Student: How does an antibody grip a surface where charged side chains and amides mingle with phenylalanines? The target is ribosomal large subunit pseudouridine synthase B from unclassified Caudoviricetes, possibly just one domain of it.

Target sequence: METSIYTGLKFTTSEVNQNFKIKAHTTNKSGKNLNTLLGVSGLIKLVGVEFANKFIERAFNSGQDKHTSKLRSGVRVTFYSH

Starting antibody Fv: VH: EVQLLESGPGLVKPSQTLSLTCTVSGGSISSSNLFWSWIRQHPGKGLEWIGYIRFSGSPNYNPSLKSRVAMSVDTSKNQFSLTLSSVTAADTAVYYCARGERKKRKLDIWGQGTLVTVSS VL: DIQMTQSPSSLSASVGDRVTIACRASQSIGNSLNWYQQKPGKAPKLLIYAASKLQSGVPSRFSGSGSGTDFTLTISSVRPEDFATYFCQQLYDGLFTFGQGTKVDIK

This is the structural model for those sequences.
């Protein structure tokens, strides 16, 4: 299992994947909603490392089984606690 | 059986750095479902959470102490540590380490506590 | 910041009494609330987690209830060994906050 592969990421990929499932909720060009399962690298590519750190930190610190965060672009990402 | 034990100097001079270590026995510190906390209790007062750290070294601190506190993990020694800089008499307290479980959201195992007195 | 307020600050009870201790959060915390017992000179001991779930090895005379902002710890029939201070704690927002404590004295 890999540790973090990105400069500035505060968490190992193993640590995140063992605790959470992460989905992106986007809309395609025809207006249909898409739900995509993300790995840590996919999350970082979608939202950047700074937002990814805050999102993952919230997930680890949350008393909630799931939480959705919304970007200004309209993209939404949800963690689900295992 | 998992046990936690605080160690460090019982007396610290004002303006110096308080340093404490918690040794974990009977279980591994390296678990993604666990977090490792420091809590203190001032004489005759209630409990104040200082912060916690995960075995990866990712900390979360009480904002009121954040500028003075640092925590670390040494997985090879099965230990986690606290430093609190620029101490005053107001930092005199019993310091506890505790194991937290993220999924169930509980602090289920506590060390016995160690008194740290800040005095000239 | 989520602030936790306990009431009363202290109380006295006779063996066999029903004791209730209240804890109020400054905002909703769902069920992310724990109760601890602390005897003089000892570390806190977890009694209740997730507002109402009894920790292993804790006597069934202890129970917790509530959700959102208002929570109660109940001791259905107080025993001499229940003389202690009781704390609530929230874990909802990643900034753990304890109530100020309730001291229970046995008459």

Tutor: It has to cover nonpolar surface while offering partners to any polar groups it takes away from water. Every structure and change in binding here is a computational prediction, not an observation. Numbering runs sequentially along each chain, without an antibody numbering scheme.

Student: What does heavy-chain S32N+Y52V+K103H do?

Tutor: It scores below the starting design, which remains the baseline, our best design so far. The mutations fall in CDR-H1, CDR-H2 and CDR-H3, respectively. Neither design can be placed reliably on the target, so contacts cannot explain the difference.

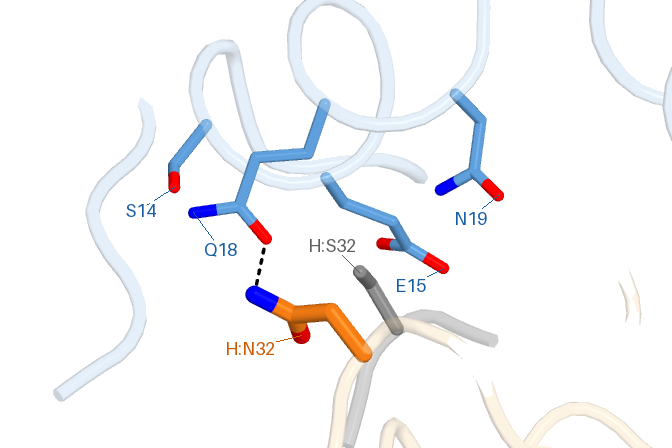
Heavy-chain S32N is shown with the old side chain in gray, the new one in orange, and target S14, E15, Q18 and N19 in blue. Only one of the repeated predictions is pictured each time, with dashes for its possible hydrogen bonds; the text follows the consensus of the predictions, so the two can differ.

Student: And heavy-chain R54L+N60S+R102K?

Tutor: This is a poorer predicted binder, and the baseline stays. CDR-H2 and CDR-H3 each give up an arginine, while an amide in CDR-H2 becomes a hydroxyl. With the binding geometry still uncertain, no particular loss can be blamed.

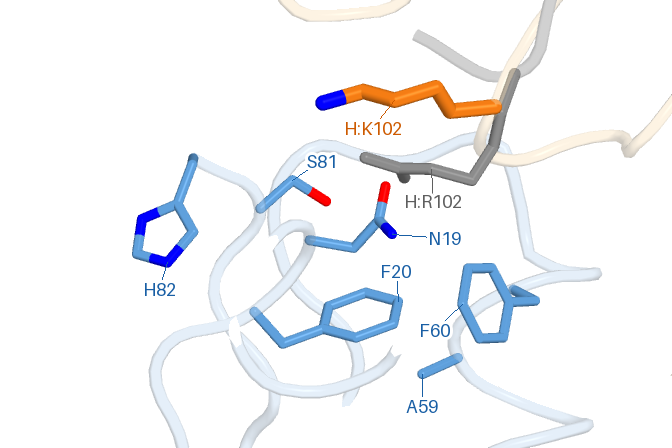
Heavy-chain R102K is shown with target N19, F20, F60 and S81.

Student: What about heavy-chain Y52H+F55Y+S58Y, all in CDR-H2?

Tutor: That design scores above the start and becomes the baseline. It also settles into a credible pose. Heavy-chain Y58 lies against target K10 and F11 and hydrogen-bonds to E57. Heavy-chain Y55 grazes target T12 and E15, while heavy-chain H52 has no consistent partner. A larger side chain at 58 plausibly reaches nonpolar surface that serine cannot, though the mutations arrive together and share the credit.

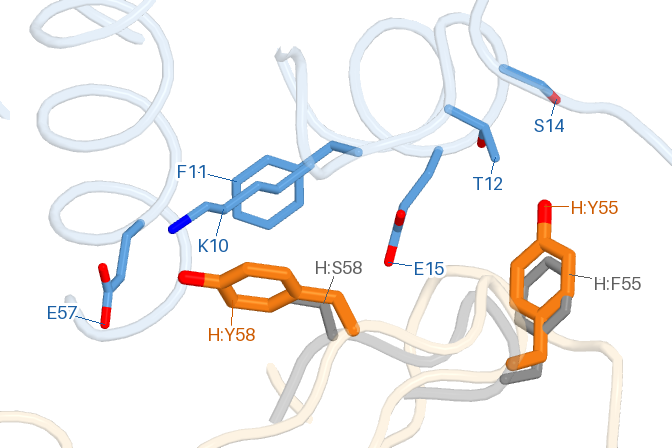
Heavy-chain S58Y+F55Y is shown with target K10, F11, T12, E15 and E57.

Student: How does heavy-chain Y58W fare with light-chain Y92L+G94S?

Tutor: It is a far poorer predicted binder, so none of this is kept. In the baseline, light-chain Y92 and G94 in CDR-L3 only brush target N61. Tryptophan at heavy-chain 58 adds bulk and lacks the hydroxyl available to target E57. It may fit badly, but the design has no dependable pose to confirm that.

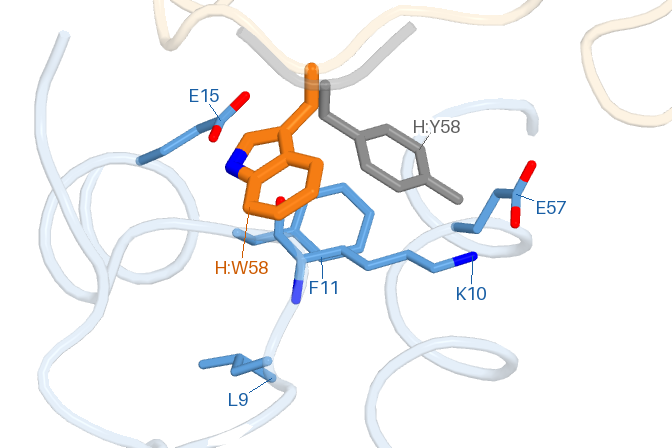
Heavy-chain Y58W is shown with target K10, F11 and E57.

Student: What happens with heavy-chain R54Y and light-chain L91I+D93T?

Tutor: The design scores below the baseline and is set aside. Beforehand, heavy-chain R54 rests against target E15 and F60, and both light-chain residues skim target N61. Afterwards the placement is uncertain, leaving the cause open.

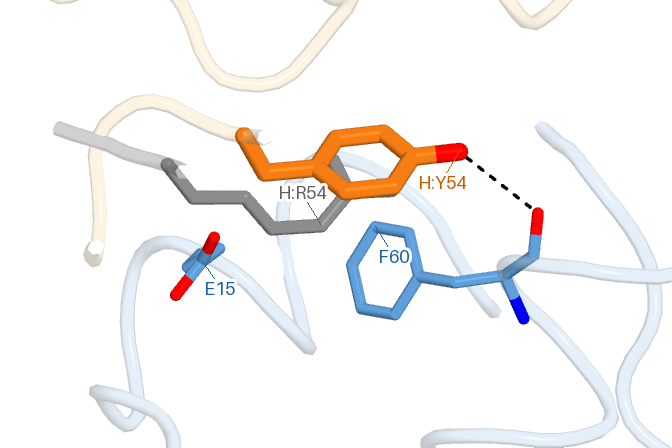
Heavy-chain R54Y is shown with target E15 and F60.

Student: And heavy-chain H52Y+Y58I with light-chain L91T?

Tutor: This is a better predicted binder and the new baseline. The restored heavy-chain Y52 hydrogen-bonds to target N61 and the backbone of F60, where histidine has no lasting contact. Heavy-chain I58 gives up tyrosine's hydrogen bond but nestles against target K10, F11 and E57, suggesting that nonpolar contact is enough there.

At light-chain 91, a faint contact shifts from target N61 to G63. Elsewhere, heavy-chain N60 now meets target N61, and light-chain Y92 gains a backbone hydrogen bond to target Q64. The gain cannot be assigned to one mutation.

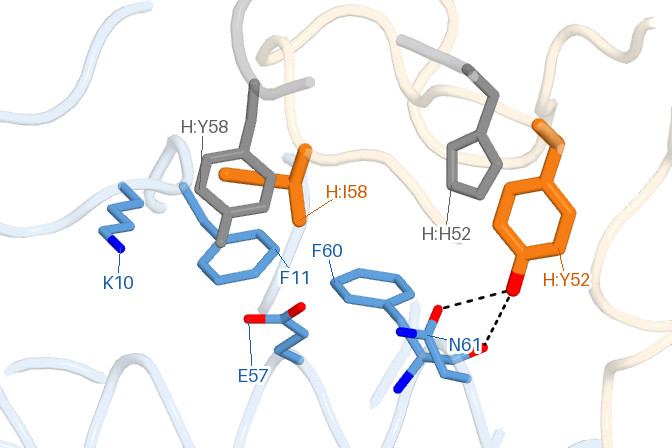
Heavy-chain H52Y+Y58I is shown with target K10, F11, E57, F60 and N61.

Student: What does heavy-chain N60D do alone?

Tutor: It scores far below the baseline, so asparagine stays. That CDR-H2 amide sits against target N61, and with aspartate the pose becomes unreliable. The side chains are nearly the same size, which points to chemistry: aspartate loses a hydrogen-bond donor and brings a negative charge that nearby target E57 may repel.

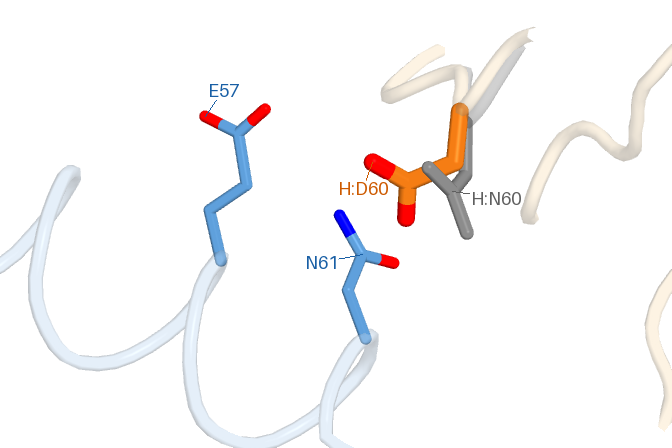
Heavy-chain N60D is laid onto the baseline pose with target E57 and N61.

Student: How about heavy-chain S32Q with light-chain D93E+G94N?

Tutor: Predicted binding is far poorer, and the baseline holds. Heavy-chain S32 fits against target E15 and Q18, hydrogen-bonds to Q18 and makes a backbone hydrogen bond to N19. The light-chain pair lightly touches the stretch around target N61 and S62. Every replacement is larger, so crowding is possible, but there is no trustworthy new pose to inspect.

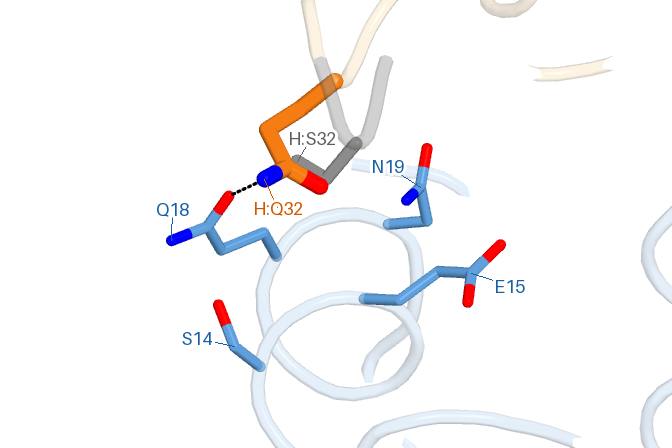
Heavy-chain S32Q is shown with target E15, Q18 and N19.

Student: What comes of heavy-chain R54Y+K103Q+R105K?

Tutor: It scores far below the baseline and is dropped. In the baseline, heavy-chain R54 forms a salt bridge with target E15, while heavy-chain K103 and R105 lean on target H82 and G63, respectively. The mutated antibody has no clear placement. Losing positive charge at a site with acidic residues could matter, as could altering CDR-H3.

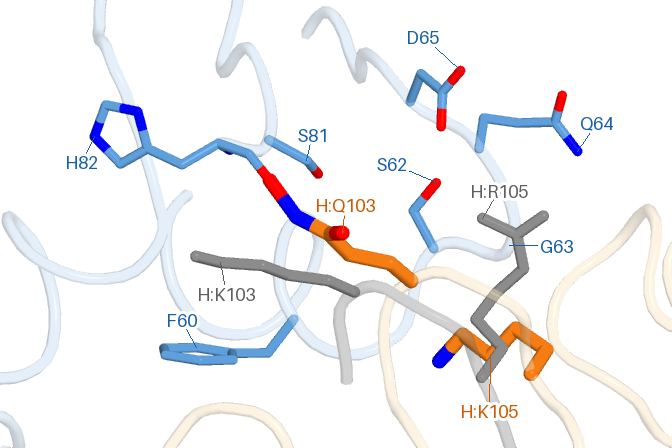
Heavy-chain K103Q+R105K is shown with target G63, Q64, D65 and H82.

Student: And heavy-chain R102W by itself?

Tutor: That is a far poorer predicted binder, so arginine is retained. Heavy-chain R102 hydrogen-bonds to target S81 and to both the backbone and side chain of N19, while lying against N19, F20 and F60. Arginine suits such mixed surroundings, with a flexible stem and a flat tip rich in donors. Tryptophan probably cannot reproduce that network, and it yields no reliable pose.

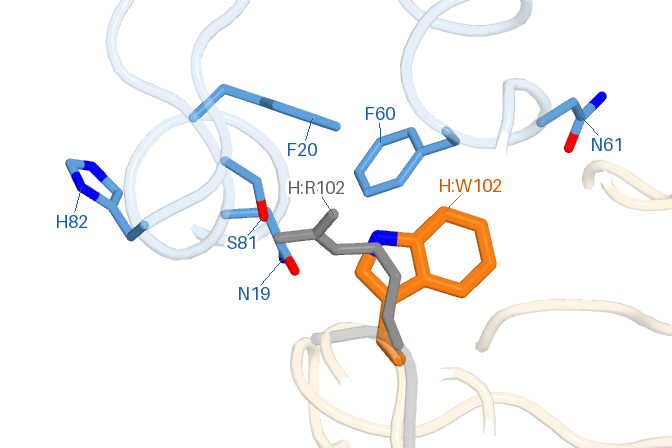
Heavy-chain R102W is laid onto the baseline pose with target N19, F20, F60 and S81.

Student: What about heavy-chain I58S with light-chain G30E+T91L?

Tutor: It scores below the baseline and is not carried forward. Heavy-chain S58 still meets target F11 but no longer covers K10 or E57, consistent with serine being too small. Light-chain E30 in CDR-L1 grazes target Q64, where glycine has no steady partner, and light-chain 91 still skims target G63. The backbone hydrogen bond from light-chain Y92 to target Q64 also disappears, so either chain could be responsible.

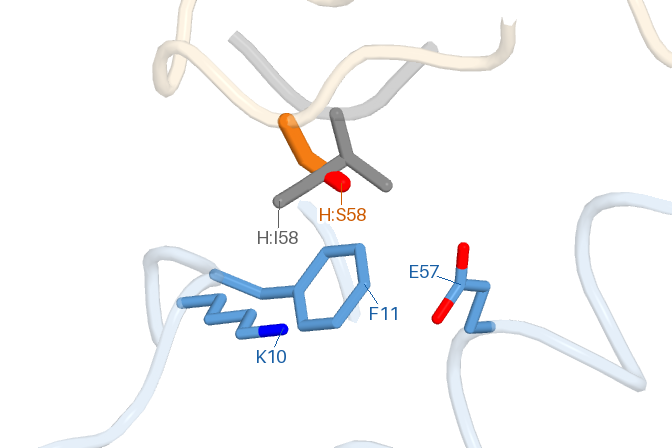
Heavy-chain I58S is shown with target K10, F11 and E57.

Student: How does heavy-chain Y52H+Y55E do with light-chain Y92W?

Tutor: The result is a far poorer predicted binder, leaving the baseline unchanged. Each replaced tyrosine has a role: heavy-chain Y52 bonds to target F60 and N61, heavy-chain Y55 bonds to target T12 and rests against E15, and light-chain Y92 holds target Q64. A glutamate beside target E15 might be repelled, but the new geometry is too uncertain to say.

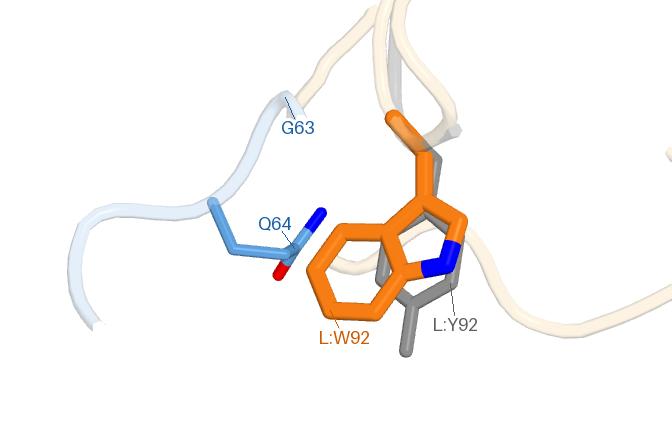
Light-chain Y92W is laid onto the baseline pose with target G63 and Q64.

Student: And heavy-chain S32N+R54M+R102L?

Tutor: This design scores far below the baseline and is discarded. It replaces the side chains that bond to target Q18, E15, N19 and S81, and no convincing pose remains. Methionine and leucine cannot supply arginine's polar contacts. The result fits an important role for heavy-chain R102 without isolating it.

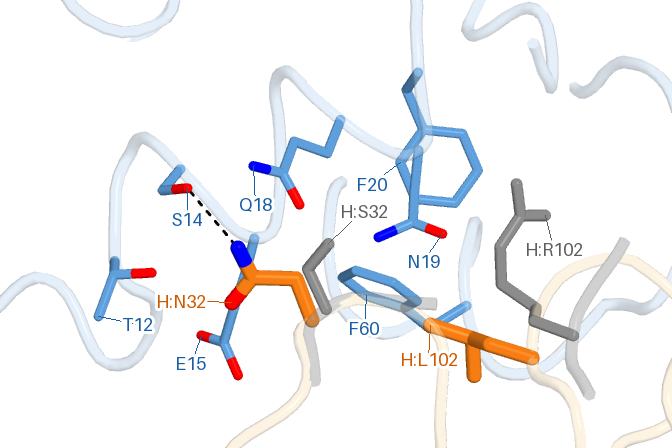
Heavy-chain S32N+R102L is shown with target E15, Q18, N19, F20 and F60.

Student: What does heavy-chain S32A do alone?

Tutor: It gives a better predicted binder, which becomes the baseline. Alanine loses the hydrogen bond to target Q18 but keeps the close fit against E15 and Q18 and the backbone hydrogen bond to N19. Meanwhile, heavy-chain R105 gains contact with target Q64 and bonds to its backbone. The serine hydroxyl appears dispensable, perhaps because its bond does not repay the cost of shedding water.

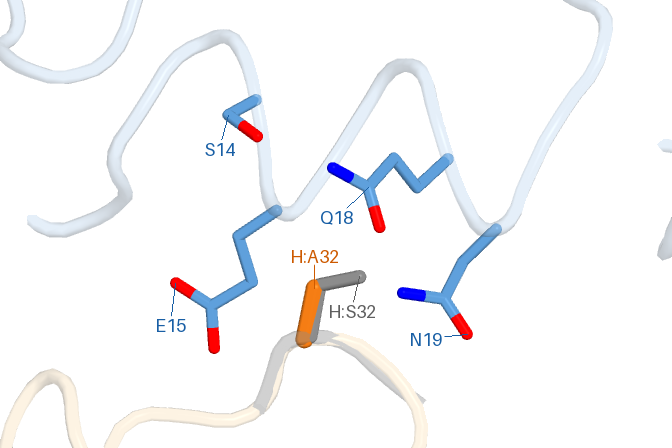
Heavy-chain S32A is shown with target E15, Q18 and N19.

Student: What happens with heavy-chain N33R+R54Y+S56M?

Tutor: It scores above the baseline and replaces it. Heavy-chain Y54 gives up the salt bridge to target E15, stays against F60 and hydrogen-bonds to that residue's backbone. Heavy-chain M56 trades serine's hydrogen bond to target E15 for a snug fit against F11, E15 and F60, plausibly because flexible, nonpolar methionine suits aromatic rings. Heavy-chain R33 in CDR-H1 only brushes target Q18 and N19, much as asparagine brushes N19.

Around them, heavy-chain Y55 switches its hydrogen bond from target T12 to E15, and heavy-chain P59 gains a backbone hydrogen bond to target N61. Heavy-chain A32 and I58 lose their close contacts with target Q18 and K10, respectively. Heavy-chain R54Y also appears in two losing designs, so its value may depend on its companions.

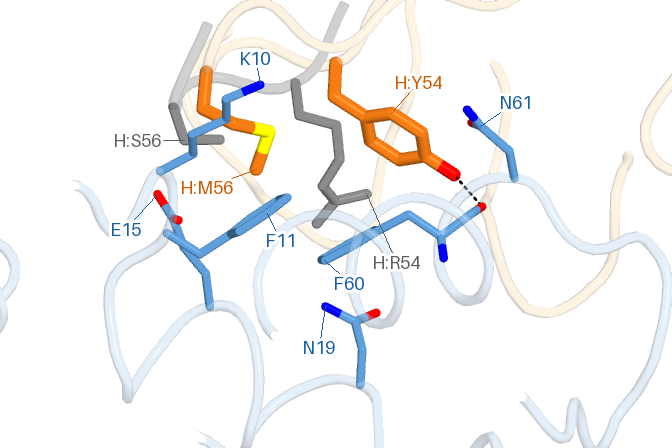
Heavy-chain R54Y+S56M is shown with target F11, E15, F60 and N61.

Student: How about heavy-chain Y52G with light-chain S32N+G94I?

Tutor: That scores far below the baseline and is not kept. Glycine removes heavy-chain Y52's contact and hydrogen bond with target N61, and heavy-chain P59 loses its bond there too. Light-chain I94 now presses against target N61, which glycine only skims, while light-chain 32 stays marginal near target G63. Heavy-chain I58 and R105 gain contact with target F60 and G63, respectively. These additions seemingly fail to replace the lost hydrogen bonds, though no mutation is isolated.

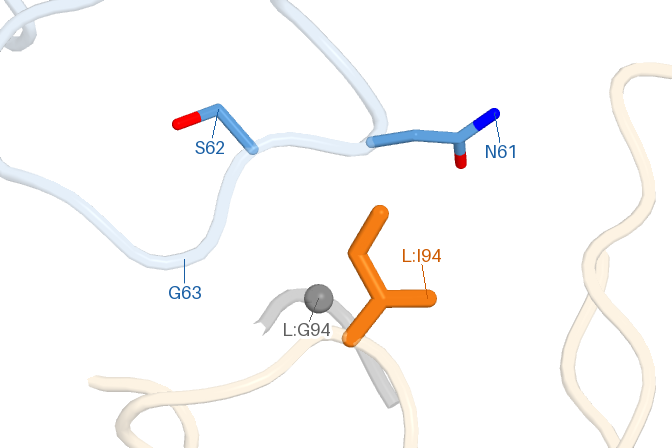
Light-chain G94I is shown with target N61, S62 and G63.

Student: Which design is best overall?

Tutor: The one carrying heavy-chain S32A+N33R+R54Y+F55Y+S56M+S58I and light-chain L91T. It is a far better predicted binder than the start, with a confidently modelled interface.

Its sequence: VH: EVQLLESGPGLVKPSQTLSLTCTVSGGSISSARLFWSWIRQHPGKGLEWIGYIYYMGIPNYNPSLKSRVAMSVDTSKNQFSLTLSSVTAADTAVYYCARGERKKRKLDIWGQGTLVTVSS VL: DIQMTQSPSSLSASVGDRVTIACRASQSIGNSLNWYQQKPGKAPKLLIYAASKLQSGVPSRFSGSGSGTDFTLTISSVRPEDFATYFCQQTYDGLFTFGQGTKVDIK

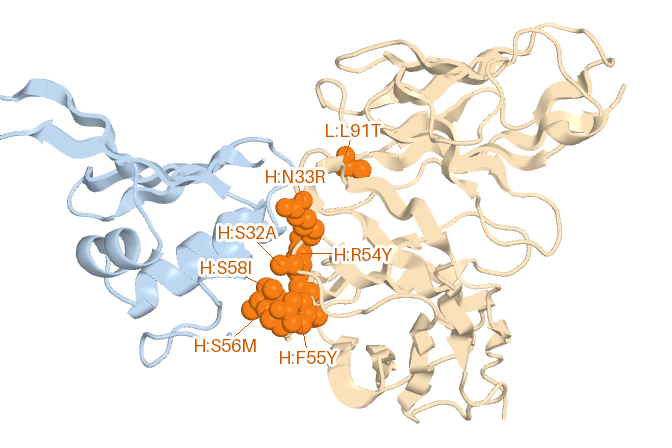
The whole final complex is shown with the target in pale blue, the binder in pale orange, and side chains that differ from the start as orange spheres.

Student: So what does this target want from a binder?

Tutor: The predictions favor a CDR-H2 that combines nonpolar cover with neutral hydrogen bonding. Heavy-chain M56 and I58 cover target F11, with methionine also reaching F60. Tyrosines at heavy-chain 52, 54 and 55 bond to target N61, the F60 backbone and E15, respectively, though their support comes from combined mutations.

They also favor a basic CDR-H3. In the best design, heavy-chain R102 links target N19 and S81, heavy-chain K103 forms a salt bridge with target D65, and heavy-chain R105 bonds to the target backbone at F60 and S62. Light-chain Y92 adds a hold on target Q64.

The clearest preferences come from single heavy-chain mutations: a small alanine at 32, a neutral amide at 60 and arginine at 102. Avoid aspartate at 60 and tryptophan at 102. Less certainly, the predictions discourage enlarging heavy-chain 32, shrinking heavy-chain 58 to serine or stripping the side chain from heavy-chain 52.